User: An exposed phenylalanine, flanked by acidic residues, marks this site on the transcription-repair-coupling factor of Gammaproteobacteria. What does a nanobody need there?

Target: GPHMASALVMKKGQRLSRDALRTQLDSAGYRHVDQVMEHGEYATRGALLDLFPMGSELPYRLDFFDDEIDSLRVFDVDSQRTLEEVEAINLLP

Starting nanobody: QVQLVESGGGLVQAGGSLRLSCAASGFTFPIYKMAWYRQAPGKEREWVAAIDVEDGETKYADSVKGRFTISRDNAKNTVYLQMNSLKPEDTAVYYCYVLSDRDYWGQGTQVTVSA

Backbone model:
């Protein structure tokens, strides 16, 4: 049966609140952790949501302005430092 | 060590103006974005205005568009928030935000707008 009906595409400029995203991630089986280290985890900090999507080779740091994704950047799990910007990411079901 | 120092808050009558400043120092990693957030008593912290350091693009929350202006002095690593036509609803602690290697937050400066 359907677990998550479709992939979630997240891109710069998209209206999506951090709270709405957390709800979707929780429903998809993601674990809310203090610090993202591996697939299927997310963390919230200030205006940020860190996410390591299931099936992704890279983790991402989303910066939110109110109900809008302002930027998406790769980050390094070992150092937790922000790296290069990307335009969009896909969350697979 | 990284420091963010806000200033310029205070008490002002409705219709008045204030200019907030945030001086950023100690950064050895590139700064990507500078912004202002605010938190009113009993409410969650909310975004107010932001400036992208690379291209200078500015963005504003709908509630402050046309009244507030964010600007940046690149030479001093200082971001400003010019707040005009202040309303009692603007009463809050205003926080400086900088995105660099990590997110950084200032200590906050109180703005109180009396009717």
């Amino acid at each position: 049966g359907p677990h998550m009906a479709s992939a979630l595409v997240m891109k710069k400029g998209q209206r999506l609140s951090r709270d709405a995203l957390r709800t979707q991630l929780d429903s998809a089986g993601y674990r809310h952790v203090d610090q993202v280290m591996e697939h299927g985890e997310y963390a919230t900090r200030g205006a940020l949501l860190d996410l390591f999507p299931m099936g992704s080779e890279l983790p991402y740091r989303l910066d939110f302005f109110d109900d809008e994704i302002d930027s998406l950047r790769v980050f390094d799990v070992d150092s937790q430092r922000t790296l290069e910007e990307v335009e969009a990411i896909n969350l697979l079901p | 060590q990284v420091q963010l120092v806000e200033s310029g808050g205070g008490l002002v009558q409705a219709g008045g103006s204030l200019r907030l400043s945030c001086a950023a120092s100690g950064f050895t990693f590139p700064i990507y974005k500078m912004a202002w957030y605010r938190q009113a008593p009993g409410k969650e912290r909310e975004w107010v205005a932001a400036i992208d350091v690379e291209d200078g693009e500015t963005k504003y929350a709908d509630s402050v568009k046309g009244r507030f202006t964010i600007s940046r002095d690149n030479a001093k690593n200082t971001v400003y928030l010019q707040m005009n036509s202040l309303k009692p609803e603007d009463t809050a602690v205003y926080y400086c935000y900088v995105l660099s290697d990590r997110d950084y937050w200032g200590q906050g400066t109180q703005v109180t707008v009396s009717a």

Reply: All structures and binding effects here are computed predictions, with no experimental measurements behind them. That phenylalanine, target Phe65, starts against binder Lys33, Trp47 and Ala50. The starting nanobody is the initial working design; each round edits the working design and is compared with it.

User: Round 1 is Lys59Arg/Asp103Leu. In CDR2, Lys59 forms salt bridges with target Glu68 and Asp70. In CDR3, Asp103 pairs with target Arg45 and touches Leu48. What happens?

Reply: The variant is predicted to bind worse and is dropped. No reliable pose emerges, so contacts cannot explain the result or single out either edit.

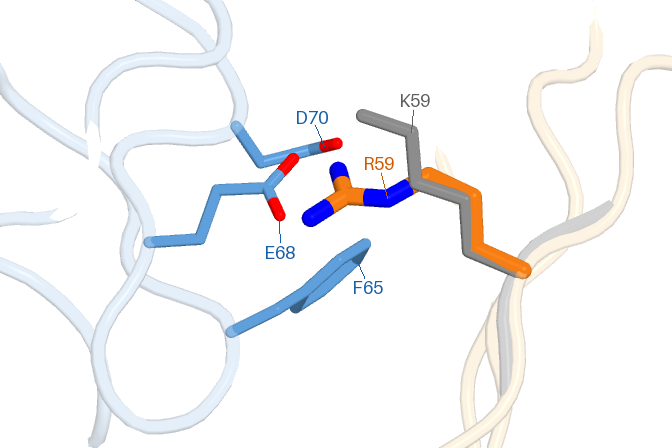
Lys59Arg overlaid on the earlier pose near target Phe65, Glu68 and Asp70, with the old side chain gray, the new one orange and target residues blue. Dashes in these pictures mark polar contacts in a single prediction; the text follows the consensus of the predictions, so the two can differ.

User: Round 2 is Asp52Asn/Lys59Arg/Leu99Phe. Asp52 in CDR2 has no steady partner, Lys59 has its salt bridges, and Leu99 in CDR3 touches target Leu48.

Reply: The combination is predicted to be neutral, so the working design stays. Arg59 keeps the bridges and adds target Phe65, Phe99 spreads across target Leu48, Arg61, Asp63, Arg73 and Thr82, and Asn52 remains unengaged. Broader contact brings no evident gain here.

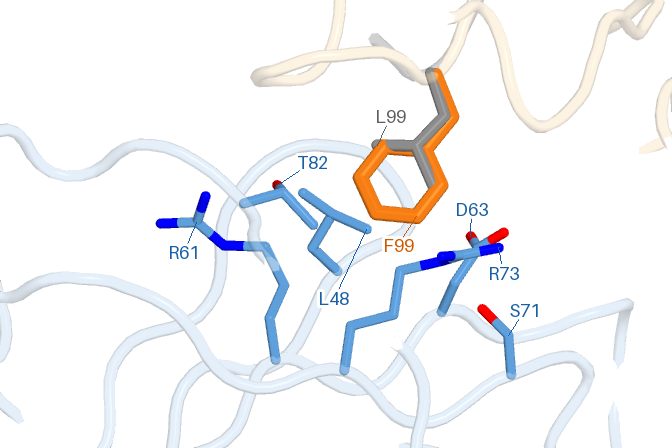
Leu99Phe beside target Leu48, Arg61, Asp63, Arg73 and Thr82.

User: Round 3 is Lys33Val/Leu99Asp/Arg102Tyr. Lys33 in CDR1 bridges target Asp63 and Asp70, Leu99 meets target Leu48, and Arg102 in CDR3 hydrogen-bonds to the target's Ser79 backbone.

Reply: Predicted binding is weaker, and the edits are discarded. The nanobody cannot be placed with confidence. Removing a positive charge and adding a negative one near target Asp63 plausibly spoils the charge match.

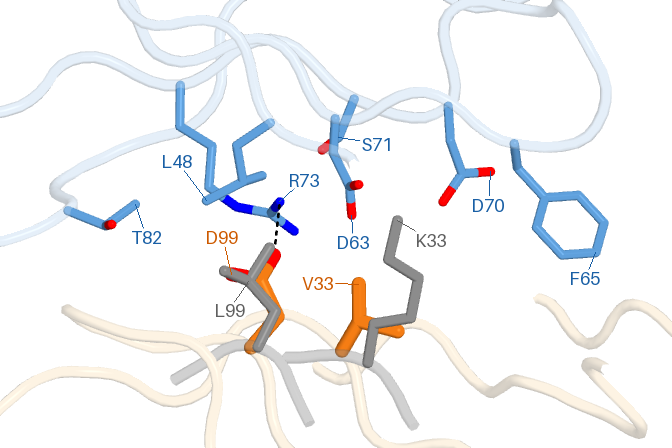
Lys33Val/Leu99Asp near target Leu48, Asp63, Phe65 and Asp70.

User: What about round 4, Phe29Trp/Arg102Ile? Phe29 in CDR1 grazes target Arg81 and Thr82, while Arg102 has its bond to target Ser79.

Reply: This is predicted to bind far better and becomes the working design. Trp29 lies against target Arg81 and Leu83 and hydrogen-bonds to the Thr82 backbone. Ile102 only skims the surface, while binder Asp101 gains a backbone hydrogen bond to target Arg61. Tryptophan's larger ring and NH donor probably help, although the edits are not separated.

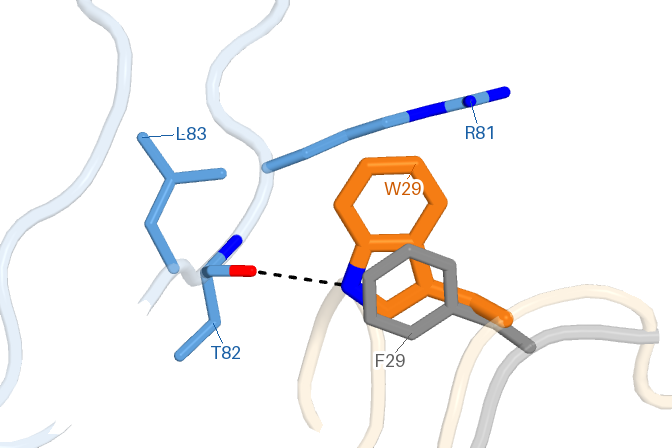
Phe29Trp beside target Arg81, Thr82 and Leu83.

User: Round 5 changes CDR2 with Asp52Asn/Asp55Arg/Lys59Arg. Asp52 now sits near the similarly charged target Glu85, Asp55 has no stable contact, and Lys59 meets target Phe65, Glu68 and Asp70.

Reply: The set is expected to enhance affinity and is carried forward. Asn52 brushes target Arg73 and Glu85. Arg55 pairs with target Glu85, though near the positive Lys12, and Arg59 keeps target Phe65 and Glu68. Binder Glu54 and Glu57 gain salt bridges to target Arg73 and Lys12, respectively. A less acidic loop may suit the neighborhood of Glu85.

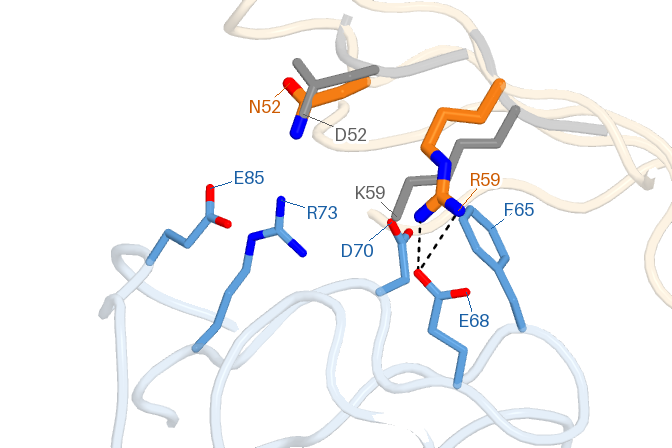
Asp52Asn/Lys59Arg with target Phe65, Glu68, Asp70, Arg73 and Glu85.

User: Round 6 is Arg55Ser/Tyr97Phe/Ser100Tyr. Arg55 pairs with target Glu85. In CDR3, Tyr97 hydrogen-bonds to target Asp63, and Ser100 makes a backbone hydrogen bond to target Thr82.

Reply: It is a far poorer predicted binder and is set aside. There is no dependable pose, but losing the salt bridge or Tyr97's hydroxyl, or crowding position 100, could each contribute.

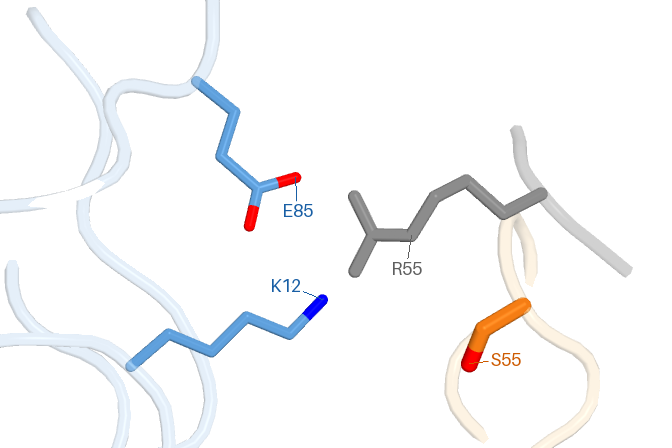
Arg55Ser near target Lys12 and Glu85.

User: And round 7, Tyr32Met/Ser100Asn? Tyr32 in CDR1 rests on target Arg73 and Thr82 and bonds to the latter's backbone. Ser100 also bonds to Thr82.

Reply: Predicted binding is much weaker, so neither edit stays. Asn100 keeps the backbone bond, while Met32 keeps the packing without the hydrogen bond. Binder Trp29 loses its hold on target Thr82 and Leu83, and framework Tyr37 its bond to target Phe64. Tyrosine may help seat CDR1.

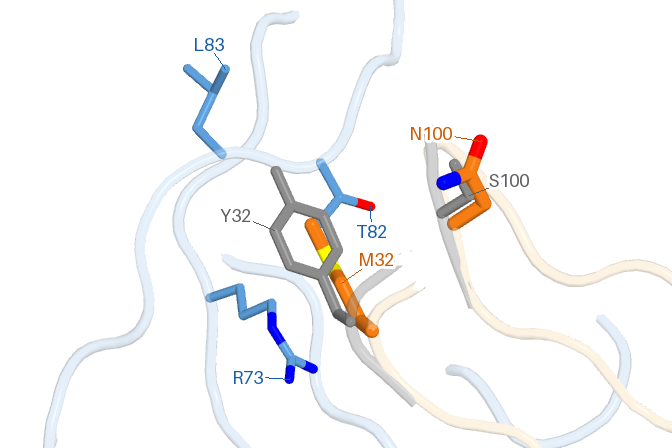
Tyr32Met/Ser100Asn beside target Arg73, Thr82 and Leu83.

User: Round 8 is Arg55Leu/Glu57Asp/Tyr97Phe. The old side chains engage target Glu85, Lys12 and Asp63, respectively.

Reply: These edits are expected to reduce affinity sharply and are dropped. No trustworthy pose is available. Each removes or shortens a polar side chain's reach toward its partner, which might explain the loss.

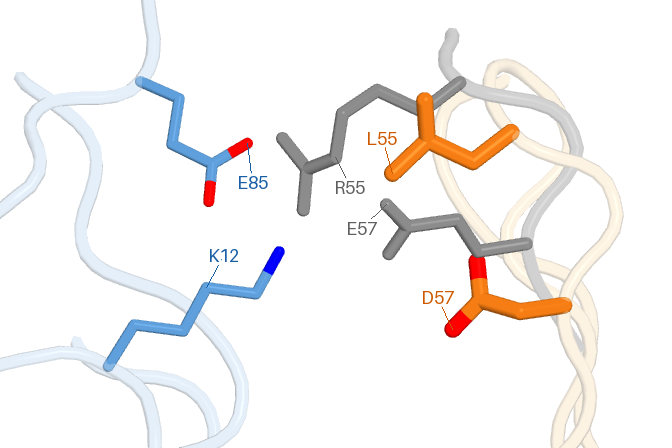
Arg55Leu/Glu57Asp near target Lys12 and Glu85.

User: Round 9 is Trp29Phe/Arg59Lys/Asp101Gly. Trp29 holds the target's Arg81 to Leu83 stretch, and Arg59 meets target Phe65 and Glu68. Asp101 touches target Arg81 and makes backbone bonds to Arg61 and Thr82.

Reply: The variant is predicted to bind far worse, leaving the working design unchanged. Phe29 retains only target Arg81, Gly101 keeps only the backbone bonds, and Lys59 adds target Asp70. Binder Tyr97 and Ser100 lose their hydrogen bonds. A smaller ring and a more flexible CDR3 may loosen the grip on the target loop.

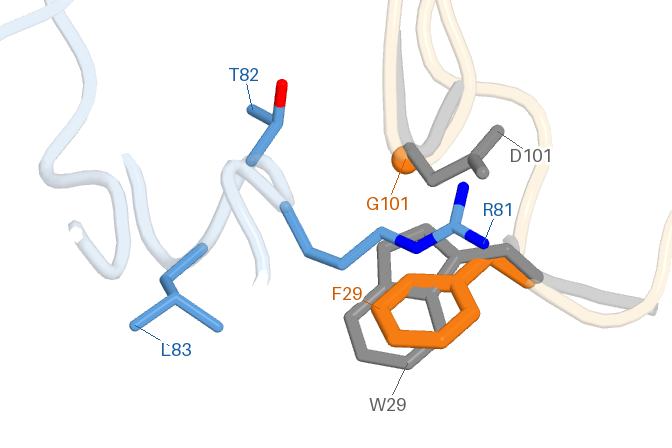
Trp29Phe/Asp101Gly beside target Arg81, Thr82 and Leu83.

User: How does round 10, Arg59Leu/Asp103Ala, fare? Arg59 pairs with target Glu68 and touches Phe65; Asp103 pairs with target Arg45 and touches Leu48.

Reply: It is predicted to be strongly deleterious and is not kept. Its placement is uncertain. Both salt bridges become impossible, and alanine probably offers little packing in return.

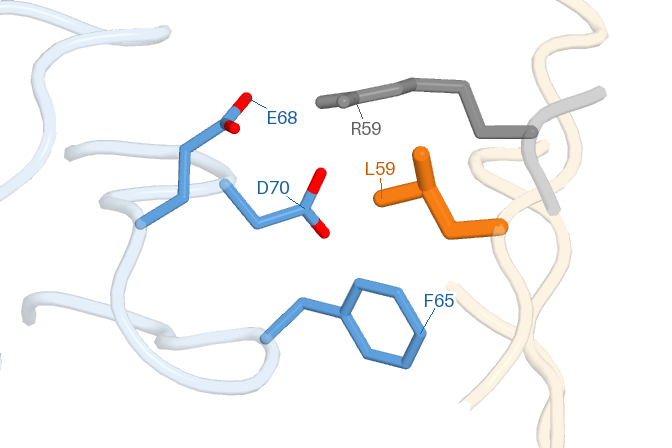
Arg59Leu near target Phe65, Glu68 and Asp70.

User: Round 11 is Trp29Gly/Tyr32Leu/Arg59Lys. Both aromatics hydrogen-bond to the target's Thr82 backbone, and Arg59 contacts target Phe65 and Glu68.

Reply: Predicted binding is far weaker, and the working design stands. Gly29 has no lasting contact, Leu32 keeps only packing on target Arg73 and Thr82, and Lys59 trades target Phe65 for Asp70. Binder Tyr37, Trp47 and Tyr97 also lose hydrogen bonds, suggesting that stripping CDR1 of these rings unsettles the wider interface.

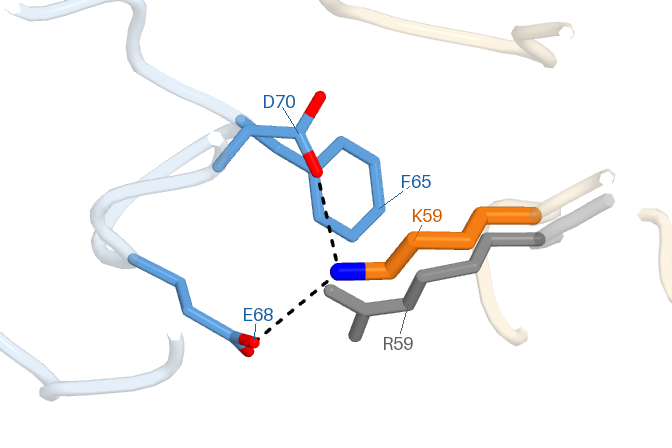
Arg59Lys beside target Phe65, Glu68 and Asp70.

User: Round 12 is Trp29Phe/Arg59Lys/Ile102Leu. Trp29 lies along target Arg81 to Leu83, Arg59 meets target Phe65 and Glu68, and Ile102 grazes target Arg45, Arg61, Gln80 and Thr82.

Reply: This is a much poorer predicted binder and is discarded. Phe29 hardly reaches target Arg81, Leu102 stays peripheral, and Lys59 adds target Asp70. Binder Trp47 and Tyr97 lose hydrogen bonds. Even conservative edits can be costly; the missing indole is a likely cause, though Arg59Lys accompanies its removal each time.

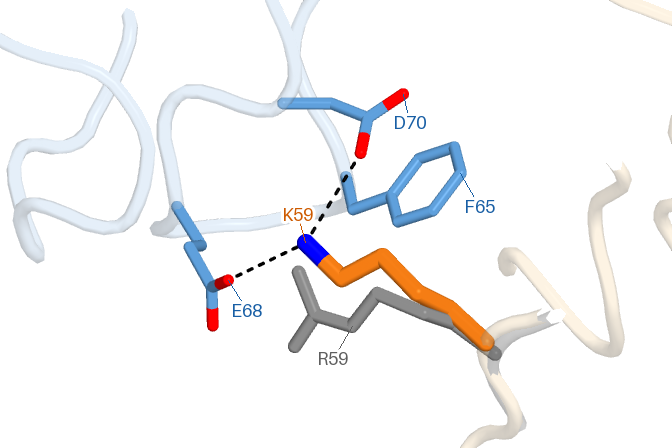
Arg59Lys with target Phe65, Glu68 and Asp70.

User: Round 13 is Tyr32Trp/Asn52Asp/Asp101Tyr. Tyr32 engages target Arg73 and Thr82, Asn52 brushes target Arg73 and Glu85, and Asp101 meets target Arg61, Arg81 and Thr82.

Reply: The set is expected to reduce affinity greatly and is left behind. Trp32 adds target Leu83 but loses the Thr82 hydrogen bond. Tyr101 exchanges a bond to target Arg61 for one to Ser79. Asp52 puts negative charge near target Glu85, and binder Glu54 loses target Arg73. Repulsion and lost polar contacts may outweigh the added packing.

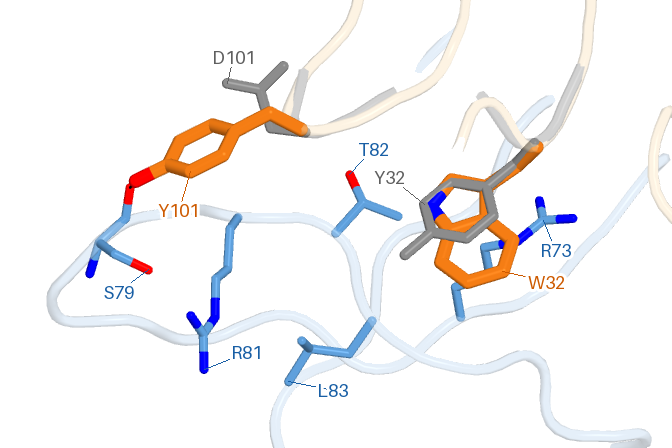
Tyr32Trp/Asp101Tyr near target Arg73, Ser79, Arg81, Thr82 and Leu83.

User: Round 14 is Glu57Met/Leu99Phe/Asp103Leu. Glu57 pairs with target Lys12, Leu99 touches target Leu48 and Asp63, and Asp103 pairs with target Arg45 beside Leu48.

Reply: Predicted binding is stronger, and this becomes the working design. The pose shifts: Met57 settles on target Phe65, Phe99 on target Leu48, Arg61 and Asp63, and Leu103 on target Arg45 and Leu48. Binder Tyr37 moves from target Phe64 to Gly46 and Ala47, while CDR1 gives up some contacts. Nonpolar packing seems to repay the lost salt bridges. Asp103Leu and Leu99Phe appear without a gain in rounds 1 and 2, so context probably matters.

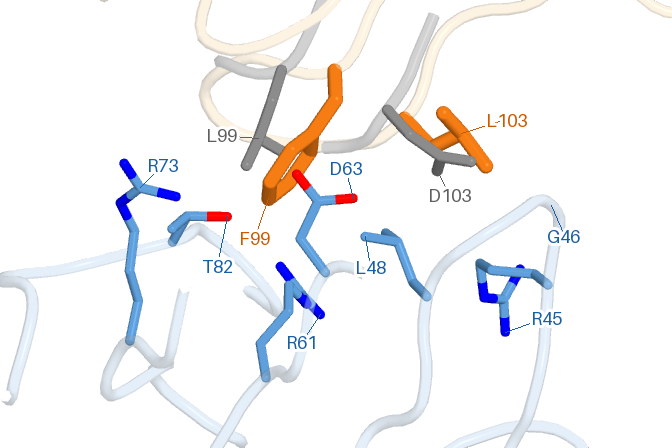
Leu99Phe/Asp103Leu beside target Arg45, Gly46, Leu48, Arg61 and Asp63.

User: Round 15 is Arg55Ile/Arg59Trp/Asp101Glu. The old residues now form salt bridges with target Asp70, Glu68 and Arg81, respectively, and Asp101 still bonds to target Thr82.

Reply: It is predicted to bind far worse and is dropped. No convincing pose results. Removing both arginines probably leaves the acidic patch poorly matched, and the longer glutamate may fit less well.

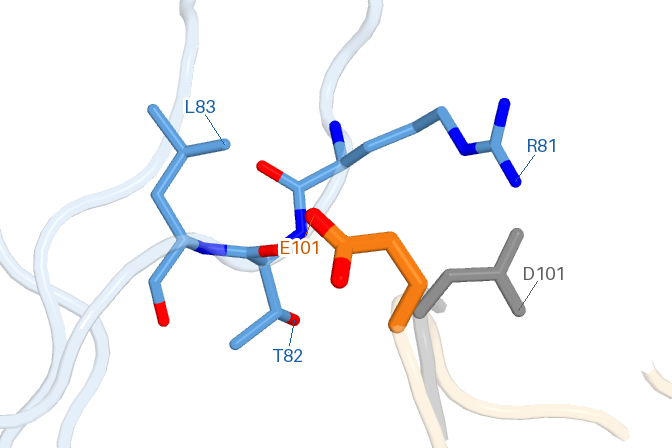
Asp101Glu overlaid on the earlier pose near target Arg81, Thr82 and Leu83.

User: Round 16 is Lys33Tyr/Phe99Thr/Asp101Leu. Lys33 bridges target Asp63 and Asp70, Phe99 covers target Leu48, Arg61 and Asp63, and Asp101 holds target Arg81 and Thr82.

Reply: The combination is predicted to be highly deleterious and is not adopted. Its binding geometry is unresolved, but lost charge pairing and a much smaller side chain at 99 are plausible causes.

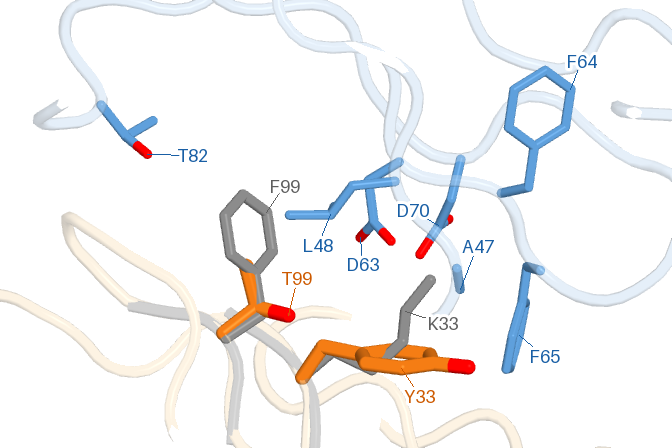
Lys33Tyr/Phe99Thr overlaid on the earlier pose near target Leu48, Asp63, Phe65 and Asp70.

User: Which design is best overall, and what does this target want?

Reply: The round 14 design, predicted to bind far better than the start, carries Phe29Trp/Asp52Asn/Asp55Arg/Glu57Met/Lys59Arg/Leu99Phe/Arg102Ile/Asp103Leu and has a confidently modelled interface.

Final nanobody: QVQLVESGGGLVQAGGSLRLSCAASGFTWPIYKMAWYRQAPGKEREWVAAINVERGMTRYADSVKGRFTISRDNAKNTVYLQMNSLKPEDTAVYYCYVFSDILYWGQGTQVTVSA

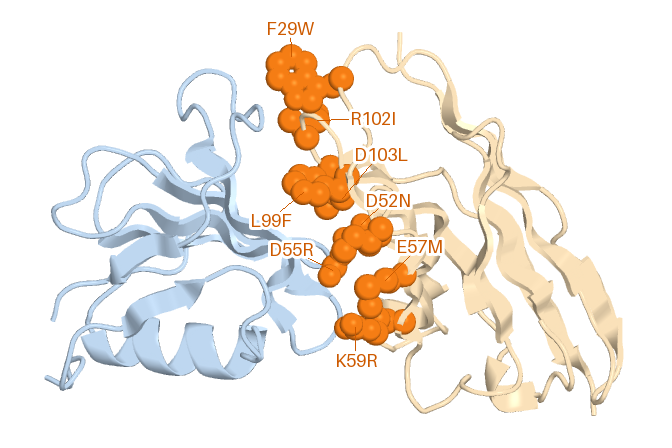
The final complex, with the target pale blue, the binder pale orange and side chains that differ from the start as orange spheres.

The predictions favor hydrogen-bonding aromatics, binder Trp29 and Tyr32, around target Arg81 and Thr82, with binder Asp101 supplying a salt bridge and backbone bonds. They favor positive Lys33, Arg55 and Arg59 on the binder opposite target Asp63, Asp70 and Glu68. Uncharged binder Asn52 and Met57 suit target Phe65, and bulky nonpolar Phe99 and Leu103 suit the patch around target Leu48.

Because the edits come in groups, these individual roles are inferences. The predictions argue against shrinking the aromatics at binder positions 29 and 32, restoring an acid at 52, or removing charged and hydrogen-bonding groups without new packing to replace them.